The target was the putative auto-transporter adhesin head GIN domain-containing protein.

Target sequence: MRTLIVAIPFLFVTACSPSEAGSKPSGVSGARSFAVSGFDSVSLTGPDNVIVRVGGPPSVTATGDTGILARLTVEVVGNQLRIGRDKSSGLSWGGSKGAATVTVALPAIKAASVAGSGDMDIDAVTGASFDGSIAGSGGLNIRQIKADVLSLDVAGSGDAKLAGTAGRAQYSIAGSGGIDAGTLTAGDADISVAGSGGVTAGATGHASVSIVGSGDVEIIGGAKCSVSKIGSGDVTCTR

Starting nanobody, numbered sequentially along the chain: DVQLQASGGGSVQAGGSLRLSCVASQNISDFFMLGWYRQVPGSQRERVALIMGGIIKYAGSVEGRFTISRDNAKNSIYLQMNNLKPEDSAVYYCRAFYDGDYWGQGTQVTVSS

In silico complex, binder last:
Amino acid sequence: MRTLIVAIPFLFVTACSPSEAGSKPSGVSGARSFAVSGFDSVSLTGPDNVIVRVGGPPSVTATGDTGILARLTVEVVGNQLRIGRDKSSGLSWGGSKGAATVTVALPAIKAASVAGSGDMDIDAVTGASFDGSIAGSGGLNIRQIKADVLSLDVAGSGDAKLAGTAGRAQYSIAGSGGIDAGTLTAGDADISVAGSGGVTAGATGHASVSIVGSGDVEIIGGAKCSVSKIGSGDVTCTR
Amino acid sequence: DVQLQASGGGSVQAGGSLRLSCVASQNISDFFMLGWYRQVPGSQRERVALIMGGIIKYAGSVEGRFTISRDNAKNSIYLQMNNLKPEDSAVYYCRAFYDGDYWGQGTQVTVSS
Repeated sequence: MRTLIVAIPFLFVTACSPSEAGSKPSGVSGARSFAVSGFDSVSLTGPDNVIVRVGGPPSVTATGDTGILARLTVEVVGNQLRIGRDKSSGLSWGGSKGAATVTVALPAIKAASVAGSGDMDIDAVTGASFDGSIAGSGGLNIRQIKADVLSLDVAGSGDAKLAGTAGRAQYSIAGSGGIDAGTLTAGDADISVAGSGGVTAGATGHASVSIVGSGDVEIIGGAKCSVSKIGSGDVTCTR
Repeated sequence: DVQLQASGGGSVQAGGSLRLSCVASQNISDFFMLGWYRQVPGSQRERVALIMGGIIKYAGSVEGRFTISRDNAKNSIYLQMNNLKPEDSAVYYCRAFYDGDYWGQGTQVTVSS
């Protein structure tokens, strides 16, 4: 029996009495359903993956290793669906390998956030505005956007891929992450990079670009570019 | 995990000023994505301001009038709102996003003509 010392004075026990030991991968696949509704945004924390299907009634199901599924937490707080793992279990047993996949359906989505290393894939966004946020190393892929205002912000090393159209797009990176929005056509774009990350963006009207550091920004689609940069980063504006 | 307590709302005449404060229960490092959002009942929540790793952004409707700032020693986020207009009336929420997505309870701002 293993016990830990640092977090609890006597932490050398892991199985005989289920203290704060977490569950480990079981090697057996399963599924869970969650009875939740009343959300218009989705927040993912941790290493699991989320697939969002927009346009139908609310539904949340998860598949994966049954040991990992037992650790999943899914709850709605203030219209936000929050997907994560139970931190109160404390310890990982046998490493943190493997991820569950959580499939989320909802009528419309207004915001999405990814914290940690997991990935979120959204099939469609239609509406007045959409806000996307990434903190850490995970990814956000949105296959089709039609919005008046789009914001996407990345802190860390994560990446986003966006396609579709927007009236106005705002993209911000602090760190080394990337935003690939070359197949998203905005009317106007406002782009800020602090660090080494990169942005490819489509814009037809005006693009405002601010860089501090070594990051690169490419604007395609013929926009008139205004550029403010400090450092060795490059801005390219093309047809 | 992180709890956010927003305060500083109230009633003011158009053209007036208010300063919102948001105190975090834990240290907020420079890596946090910090923001202020607002919501009128029945409407979608709107991002008003963002501060993230040296980047500061504002909604177009408030640019030049509002200023977001942080005080890491006090674990606090501020929104200075000047030249307030009736359309700025809303519940204002602070947000901190890093290892999770944390929201304050909101503070009401009411701007009369």

Every gain, loss and tie described here is a computational estimate, as is every structure, and none was measured.

## Mutant 1: Arg95 to Glu

The nanobody's Arg95, in CDR3, hydrogen-bonded to target Ser133 and was changed to Glu. According to the prediction, this mutant bound far worse than the parent sequence. No reliable binding pose emerged. Reversing the charge may have been unfavorable on a face that carries target Asp131 and Asp153, or arginine's reach may have been needed.

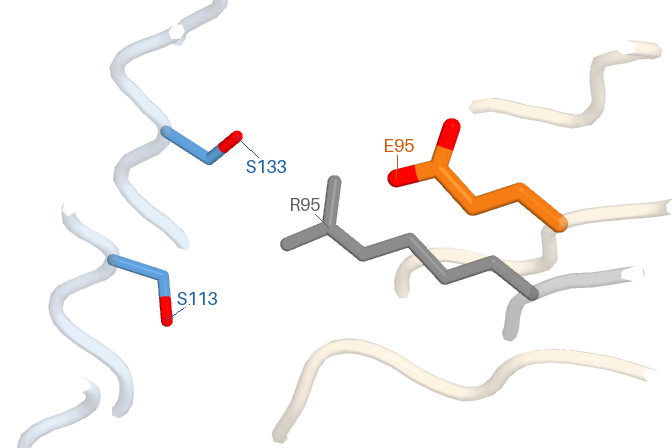
Arg95 to Glu beside target Ser113 and Ser133, with the old side chain gray, the new one orange and target residues blue. Here and below, any dashes link polar atoms that lie close in one sampled model; the text goes by what most predictions agree on, which may be fewer bonds.

## Mutant 2: Lys57 to Arg, Phe97 to Leu

Lys57 in CDR2 formed a salt bridge with target Asp190 and a hydrogen bond to Ser192. Phe97 in CDR3 lay across target Ser113 to Ala115 and Ser133 to Ala135. Against the target, the Arg57/Leu97 form was predicted to perform better than the parent sequence, and both substitutions were carried forward.

Arg57 kept the salt bridge, rested against target Gln170, and hydrogen-bonded to Ser172 and the backbones of Tyr171 and Asp190. Leu97 packed only against target Ala135. Arginine's broad guanidinium group plausibly suited this polar patch, but neither substitution was tested alone.

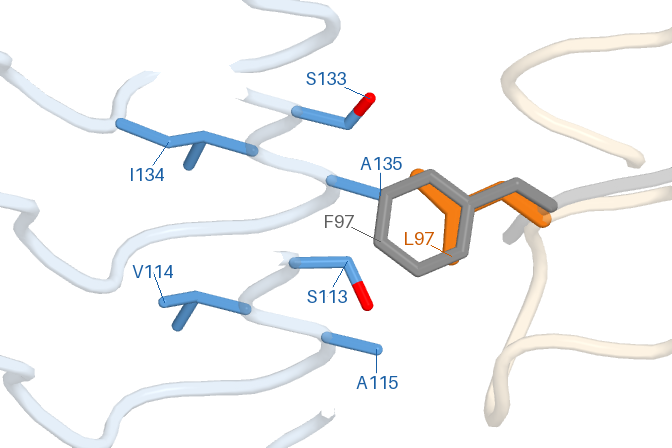
Phe97 to Leu, with target Ser113, Val114, Ala115, Ser133, Ile134 and Ala135.

## Mutant 3: Tyr98 to His

Tyr98 in CDR3 only grazed target Ala115 and Ala135. Given His here, the mutant was expected to roughly equal the parent sequence in binding, and it was not kept. His98 brushed the same alanines, suggesting that neither ring contributed much to the interface.

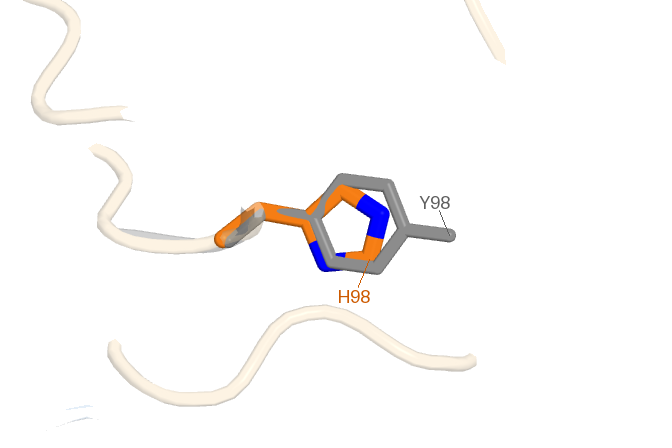
Tyr98 to His, with no target residue near enough to draw.

## Mutant 4: Arg57 to Ala, Asp101 to Ser

Arg57 held its network around target Asp190, while Asp101 in CDR3 hydrogen-bonded to target Gln80 and Ser113. The prediction had the Ala57/Ser101 mutant binding far worse than the parent sequence.

The nanobody adopted a different pose, with Ala57 making no lasting contact and Ser101 just reaching target Ser133. Shortening both side chains probably removed polar anchors from two separate parts of the interface.

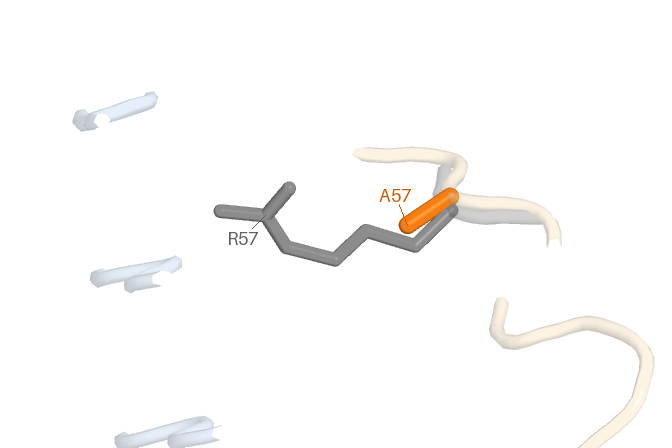
Arg57 to Ala, with the parent laid onto the new pose and no target residue near enough to draw.

## Mutant 5: Met33 to Ser

Met33 in CDR1 packed against target Ser133, Asp153, Val154 and Ala155. The Ser33 form performed far worse than the parent sequence in the calculation. Serine had no stable contact with the target, and was probably too small and polar to fill the space over these strands.

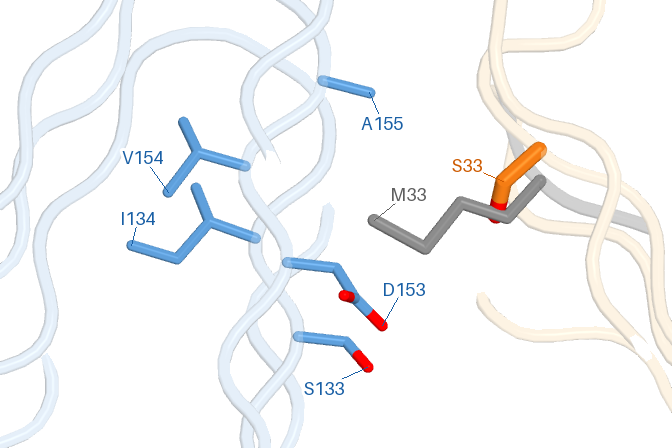
Met33 to Ser, with target Ser133, Ile134 and Asp153 to Ala155.

## Mutant 6: Phe32 to Ser, Arg57 to Tyr

Phe32 in CDR1 covered target Ala135 and Ala155, and Arg57 engaged target Gln170 to Ser172 and Asp190. Given Ser32 and Tyr57, the mutant was expected to fall far short of the parent sequence.

It could not be placed on the target with confidence. Serine offers little nonpolar surface to the alanines and tyrosine lacks the charge for a salt bridge, so either substitution could have been responsible.

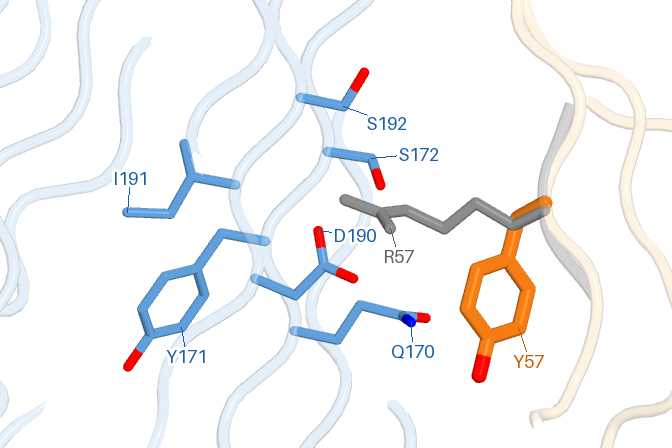
Arg57 to Tyr, laid onto the parent's pose, with target Gln170 to Ser172 and Asp190 to Ser192.

## Mutant 7: Phe32 to Trp, Leu97 to Ile

The nanobody's Phe32 and Leu97 both rested on target Ala135, with Phe32 also reaching Ala155. According to the prediction, the Trp32/Ile97 mutant bound far worse than the parent sequence.

Trp32 kept both alanines and added target Gly136 and Gly156, while Ile97 still met Ala135. These contacts do not explain the loss. The larger ring or the beta-branched isoleucine may have fitted awkwardly within the binder's own loops.

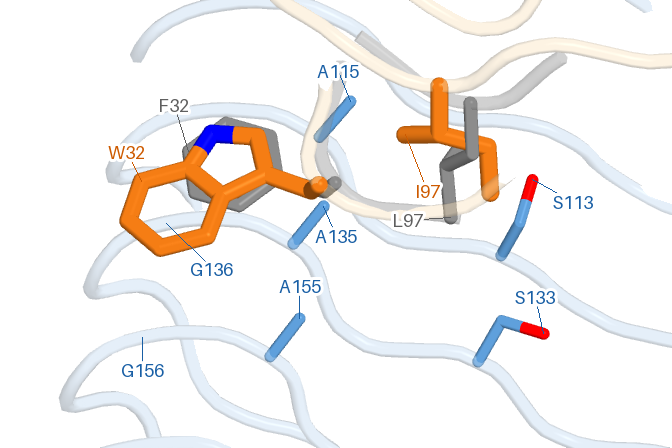
Phe32 to Trp and Leu97 to Ile, with target residues including Ala135, Gly136, Ala155 and Gly156.

## Mutant 8: Gly53 to Asp, Ile55 to Gly

In CDR2, Gly53 lightly touched target Ala174, and Ile55 lay along target Ser192, Val193 and Ala194. Against the target, the Asp53/Gly55 form was computed to perform far worse than the parent sequence.

No dependable pose was found. Glycine at 55 presumably gave up the packing on that strand, while aspartate at 53 may have pushed a charge toward a nonpolar spot. The two effects could not be separated.

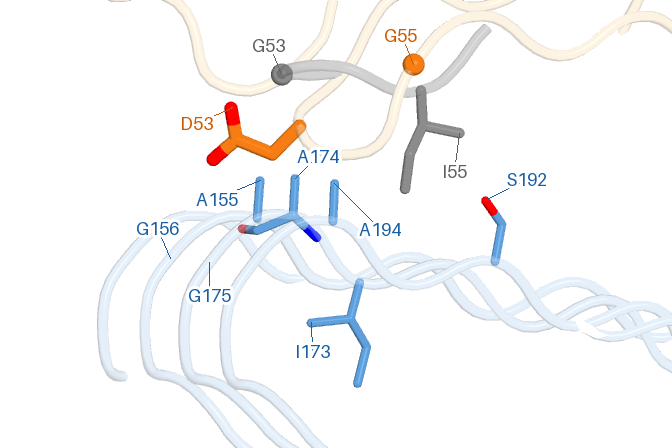
Gly53 to Asp and Ile55 to Gly, laid onto the parent's pose, with target residues including Ala174, Ser192 and Ala194.

## Mutant 9: Asp101 to Ala

Asp101, the CDR3 partner of target Gln80 and Ser113, was replaced on its own. Given Ala here, the mutant was expected to bind far less well than the parent sequence.

Ala101 only skimmed target Ser113 and Ser133, and the pose shifted. The binder's Met33 traded target Ser133 and Ala155 for Ser172 and Ile173, and its Met52 lost target Asp153. The carboxylate's hydrogen bonds therefore seem to have held the nanobody in register across the strands.

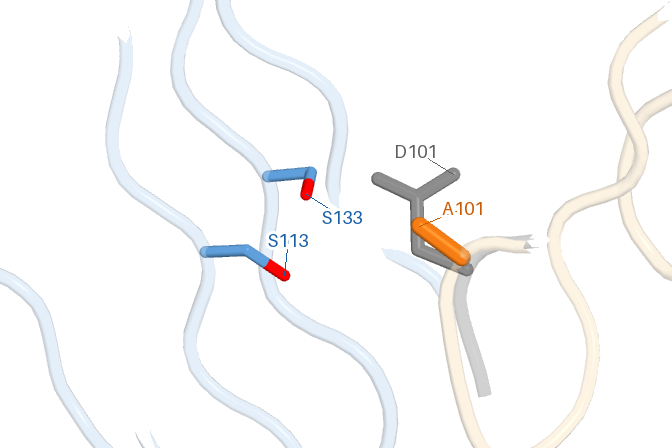
Asp101 to Ala, with the parent laid onto the new pose, beside target Ser113 and Ser133.

## Mutant 10: Arg57 to Ser

Arg57, which bridged to target Asp190 and bonded to Tyr171 and Ser172, was changed to Ser alone. By the prediction, this mutant bound far worse than the parent sequence. It had no convincing pose, and here the loss could be assigned to position 57. A short, neutral hydroxyl probably could neither span the two target strands nor replace the charge pairing.

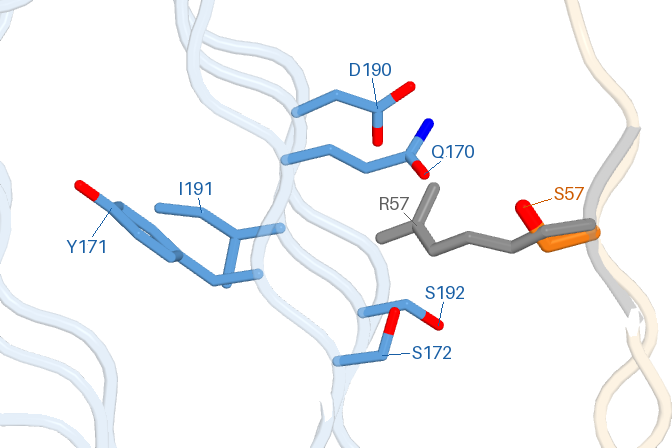
Arg57 to Ser, laid onto the parent's pose, with target Gln170 to Ser172 and Asp190 to Ser192.

## Mutant 11: Arg57 to Asn, Asp101 to Ser

These substitutions replaced the binder's partners for target Asp190 and for target Gln80 and Ser113. The Asn57/Ser101 form was predicted to perform worse than the parent sequence.

Asn57 made only glancing contact with target Asp190 and Ser192, as did Ser101 with Ser113 and Ser133. The pose shifted, moving the binder's Met33 toward target Ser172 and Ile173, and its Met52 from target Asp153 to Ser192. Weakened anchoring was again the likely cause, though the contacts do not show why the drop was smaller than with Ser57 or Ala101 alone.

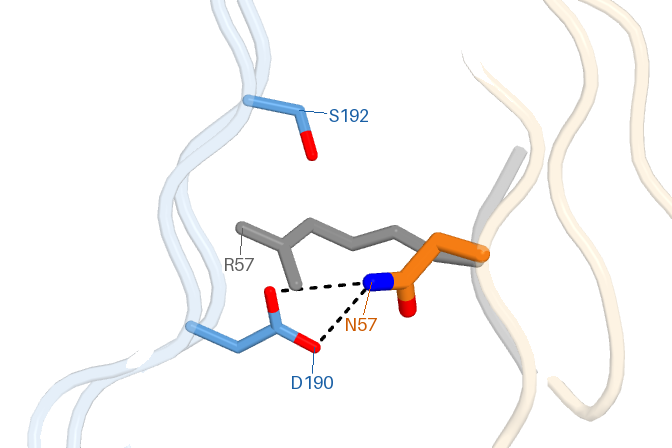
Arg57 to Asn, with the parent laid onto the new pose, beside target Asp190 and Ser192.

## Mutant 12: Leu50 to Val, Gly100 to Met

Leu50 in CDR2 leaned on target Asp153, and Gly100 in CDR3 scarcely reached target Thr45 and Ala115. Given Val50 and Met100, the mutant was expected to fall far below the parent sequence in binding.

Val50 had no persistent contact, while Met100 packed against target Thr45. Valine may have been too short, or CDR3 may have needed glycine's backbone freedom.

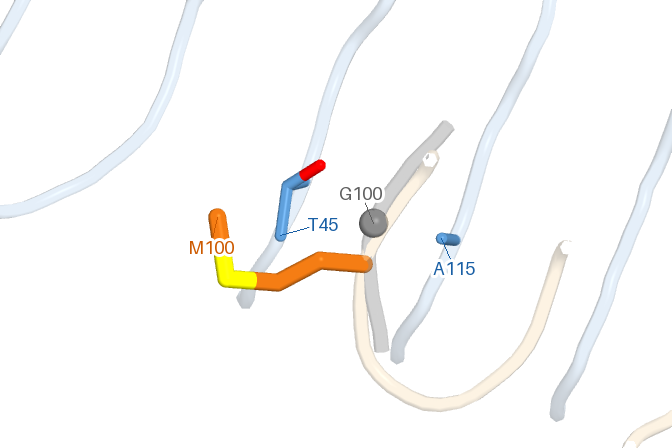
Gly100 to Met, with target Thr45 and Ala115.

## Mutant 13: Met33 to Ile

Met33 in CDR1, lying over target Ser133 and Asp153 to Ala155, was changed to Ile. According to the prediction, this mutant bound better than the parent sequence, and it became the new parent.

Ile33 packed against just Asp153 and Ala155 of the target, but the binder's Leu97 gained packing on target Ser113 and Ser133. A compact, less flexible hydrophobic side chain may have filled the site while leaving room for Leu97 to settle.

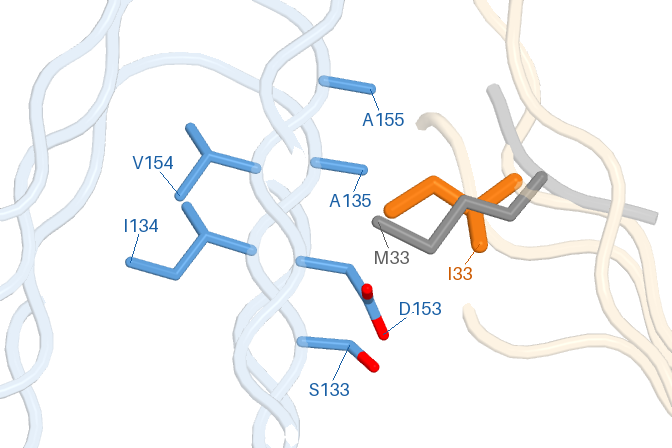
Met33 to Ile, with target Ser133 to Ala135 and Asp153 to Ala155.

## Mutant 14: Ile33 to Thr

The binder's Ile33, seated on target Asp153 and Ala155, was changed to Thr. Against the target, this form was modelled as performing far worse than the parent sequence.

Thr33 held no consistent contact and the pose shifted. Leu97 came off target Ser113 and Ser133, and the binder's Asp1 lost its salt bridge to target Lys87. Threonine is also beta-branched, so branching alone was apparently insufficient without nonpolar bulk.

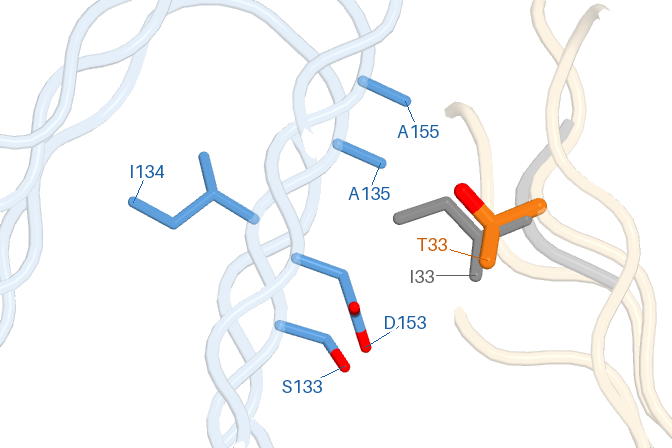
Ile33 to Thr, with target Ser133 to Ala135, Asp153 and Ala155.

## Mutant 15: Arg57 to Tyr, Leu97 to Phe

Arg57 still engaged target Gln170 to Ser172 and Asp190, and Leu97 now covered target Ser113, Ser133 and Ala135. Given Tyr57 and a return to Phe97, the mutant was expected to trail the parent sequence by a wide margin.

Its placement on the target was uncertain. Phe97 had been compatible with the starting pose, which makes the loss of arginine the likelier cause, although this pair did not isolate it.

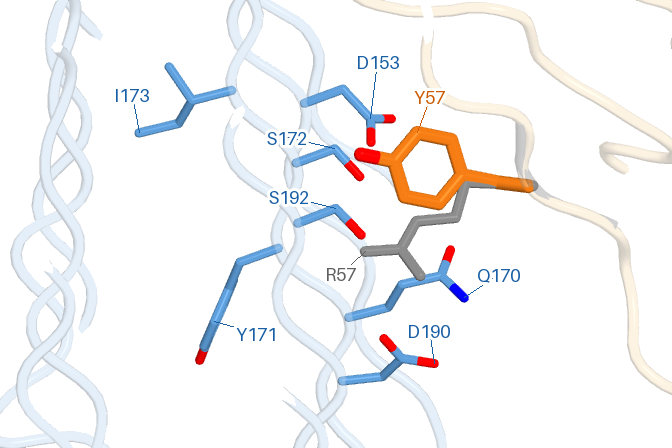
Arg57 to Tyr, laid onto the parent's pose, with target residues including Gln170, Ser172 and Asp190.

## Mutant 16: Arg95 to Pro, Leu97 to Val

In this parent, Arg95 hydrogen-bonded to target Ser113, and Leu97 sat on target Ser113, Ser133 and Ala135. The Pro95/Val97 mutant was predicted to bind far worse than the parent sequence.

No trustworthy pose resulted. Proline cannot donate arginine's hydrogen bond and may have distorted the base of CDR3, while valine may have lacked leucine's reach.

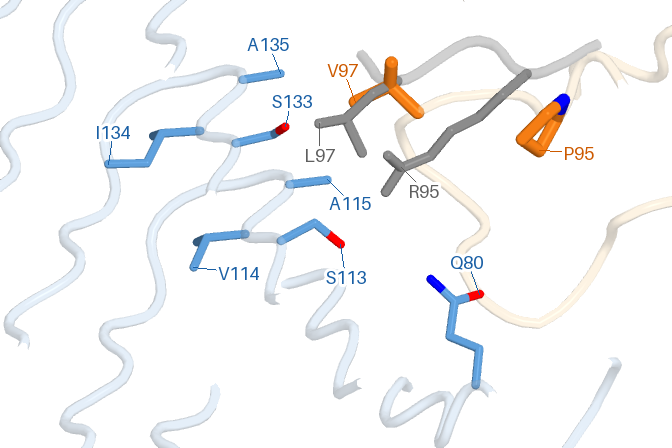
Arg95 to Pro and Leu97 to Val, laid onto the parent's pose, with target residues including Ser113, Ser133 and Ala135.

## What the predictions favored

The best design was mutant 13, which carried Met33 to Ile, Lys57 to Arg and Phe97 to Leu. It was predicted to bind far better than the starting nanobody, with a confidently modelled interface.

Final sequence: DVQLQASGGGSVQAGGSLRLSCVASQNISDFFILGWYRQVPGSQRERVALIMGGIIRYAGSVEGRFTISRDNAKNSIYLQMNNLKPEDSAVYYCRALYDGDYWGQGTQVTVSS

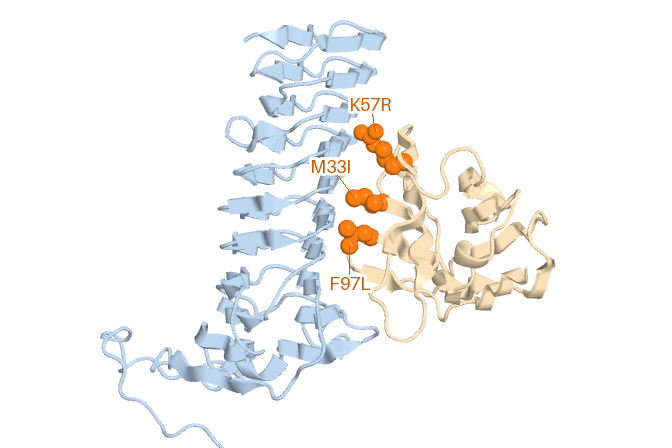
The final complex, with the target pale blue, the nanobody pale orange and the substituted side chains as orange spheres.

The predictions favored hydrophobic side chains laid across the target's serine- and alanine-rich strands. The binder's Ile33 and Leu50 met target Asp153, and its Leu97 covered target Ser113, Ser133 and Ala135. Its Met52, never substituted, spanned target Asp153 to Ala155 and Ser172 to Ala174, while its Ile55 extended to target Ser192 to Ala194.

Around that packing, they favored charged hydrogen-bonding groups: Arg57 for target Asp190 and Ser172, Arg95 for target Ser113, and Asp101 for target Ser43, Gln80 and Ser113. Untested framework residues also took part, pairing Asp1 with target Lys87, Gln44 with target Asp40 and Lys110, Arg47 with target Ser151 and Asp153, and Trp103 with target Gln80.

On the binder, the predictions argued against small polar residues at 33, neutral replacements at 57, glutamate at 95 and removal of the carboxylate at 101. Substitutions at 32, 50, 53, 55 and 100 were tried only in pairs that lost, so those warnings are less certain, while position 98 accepted either Tyr or His.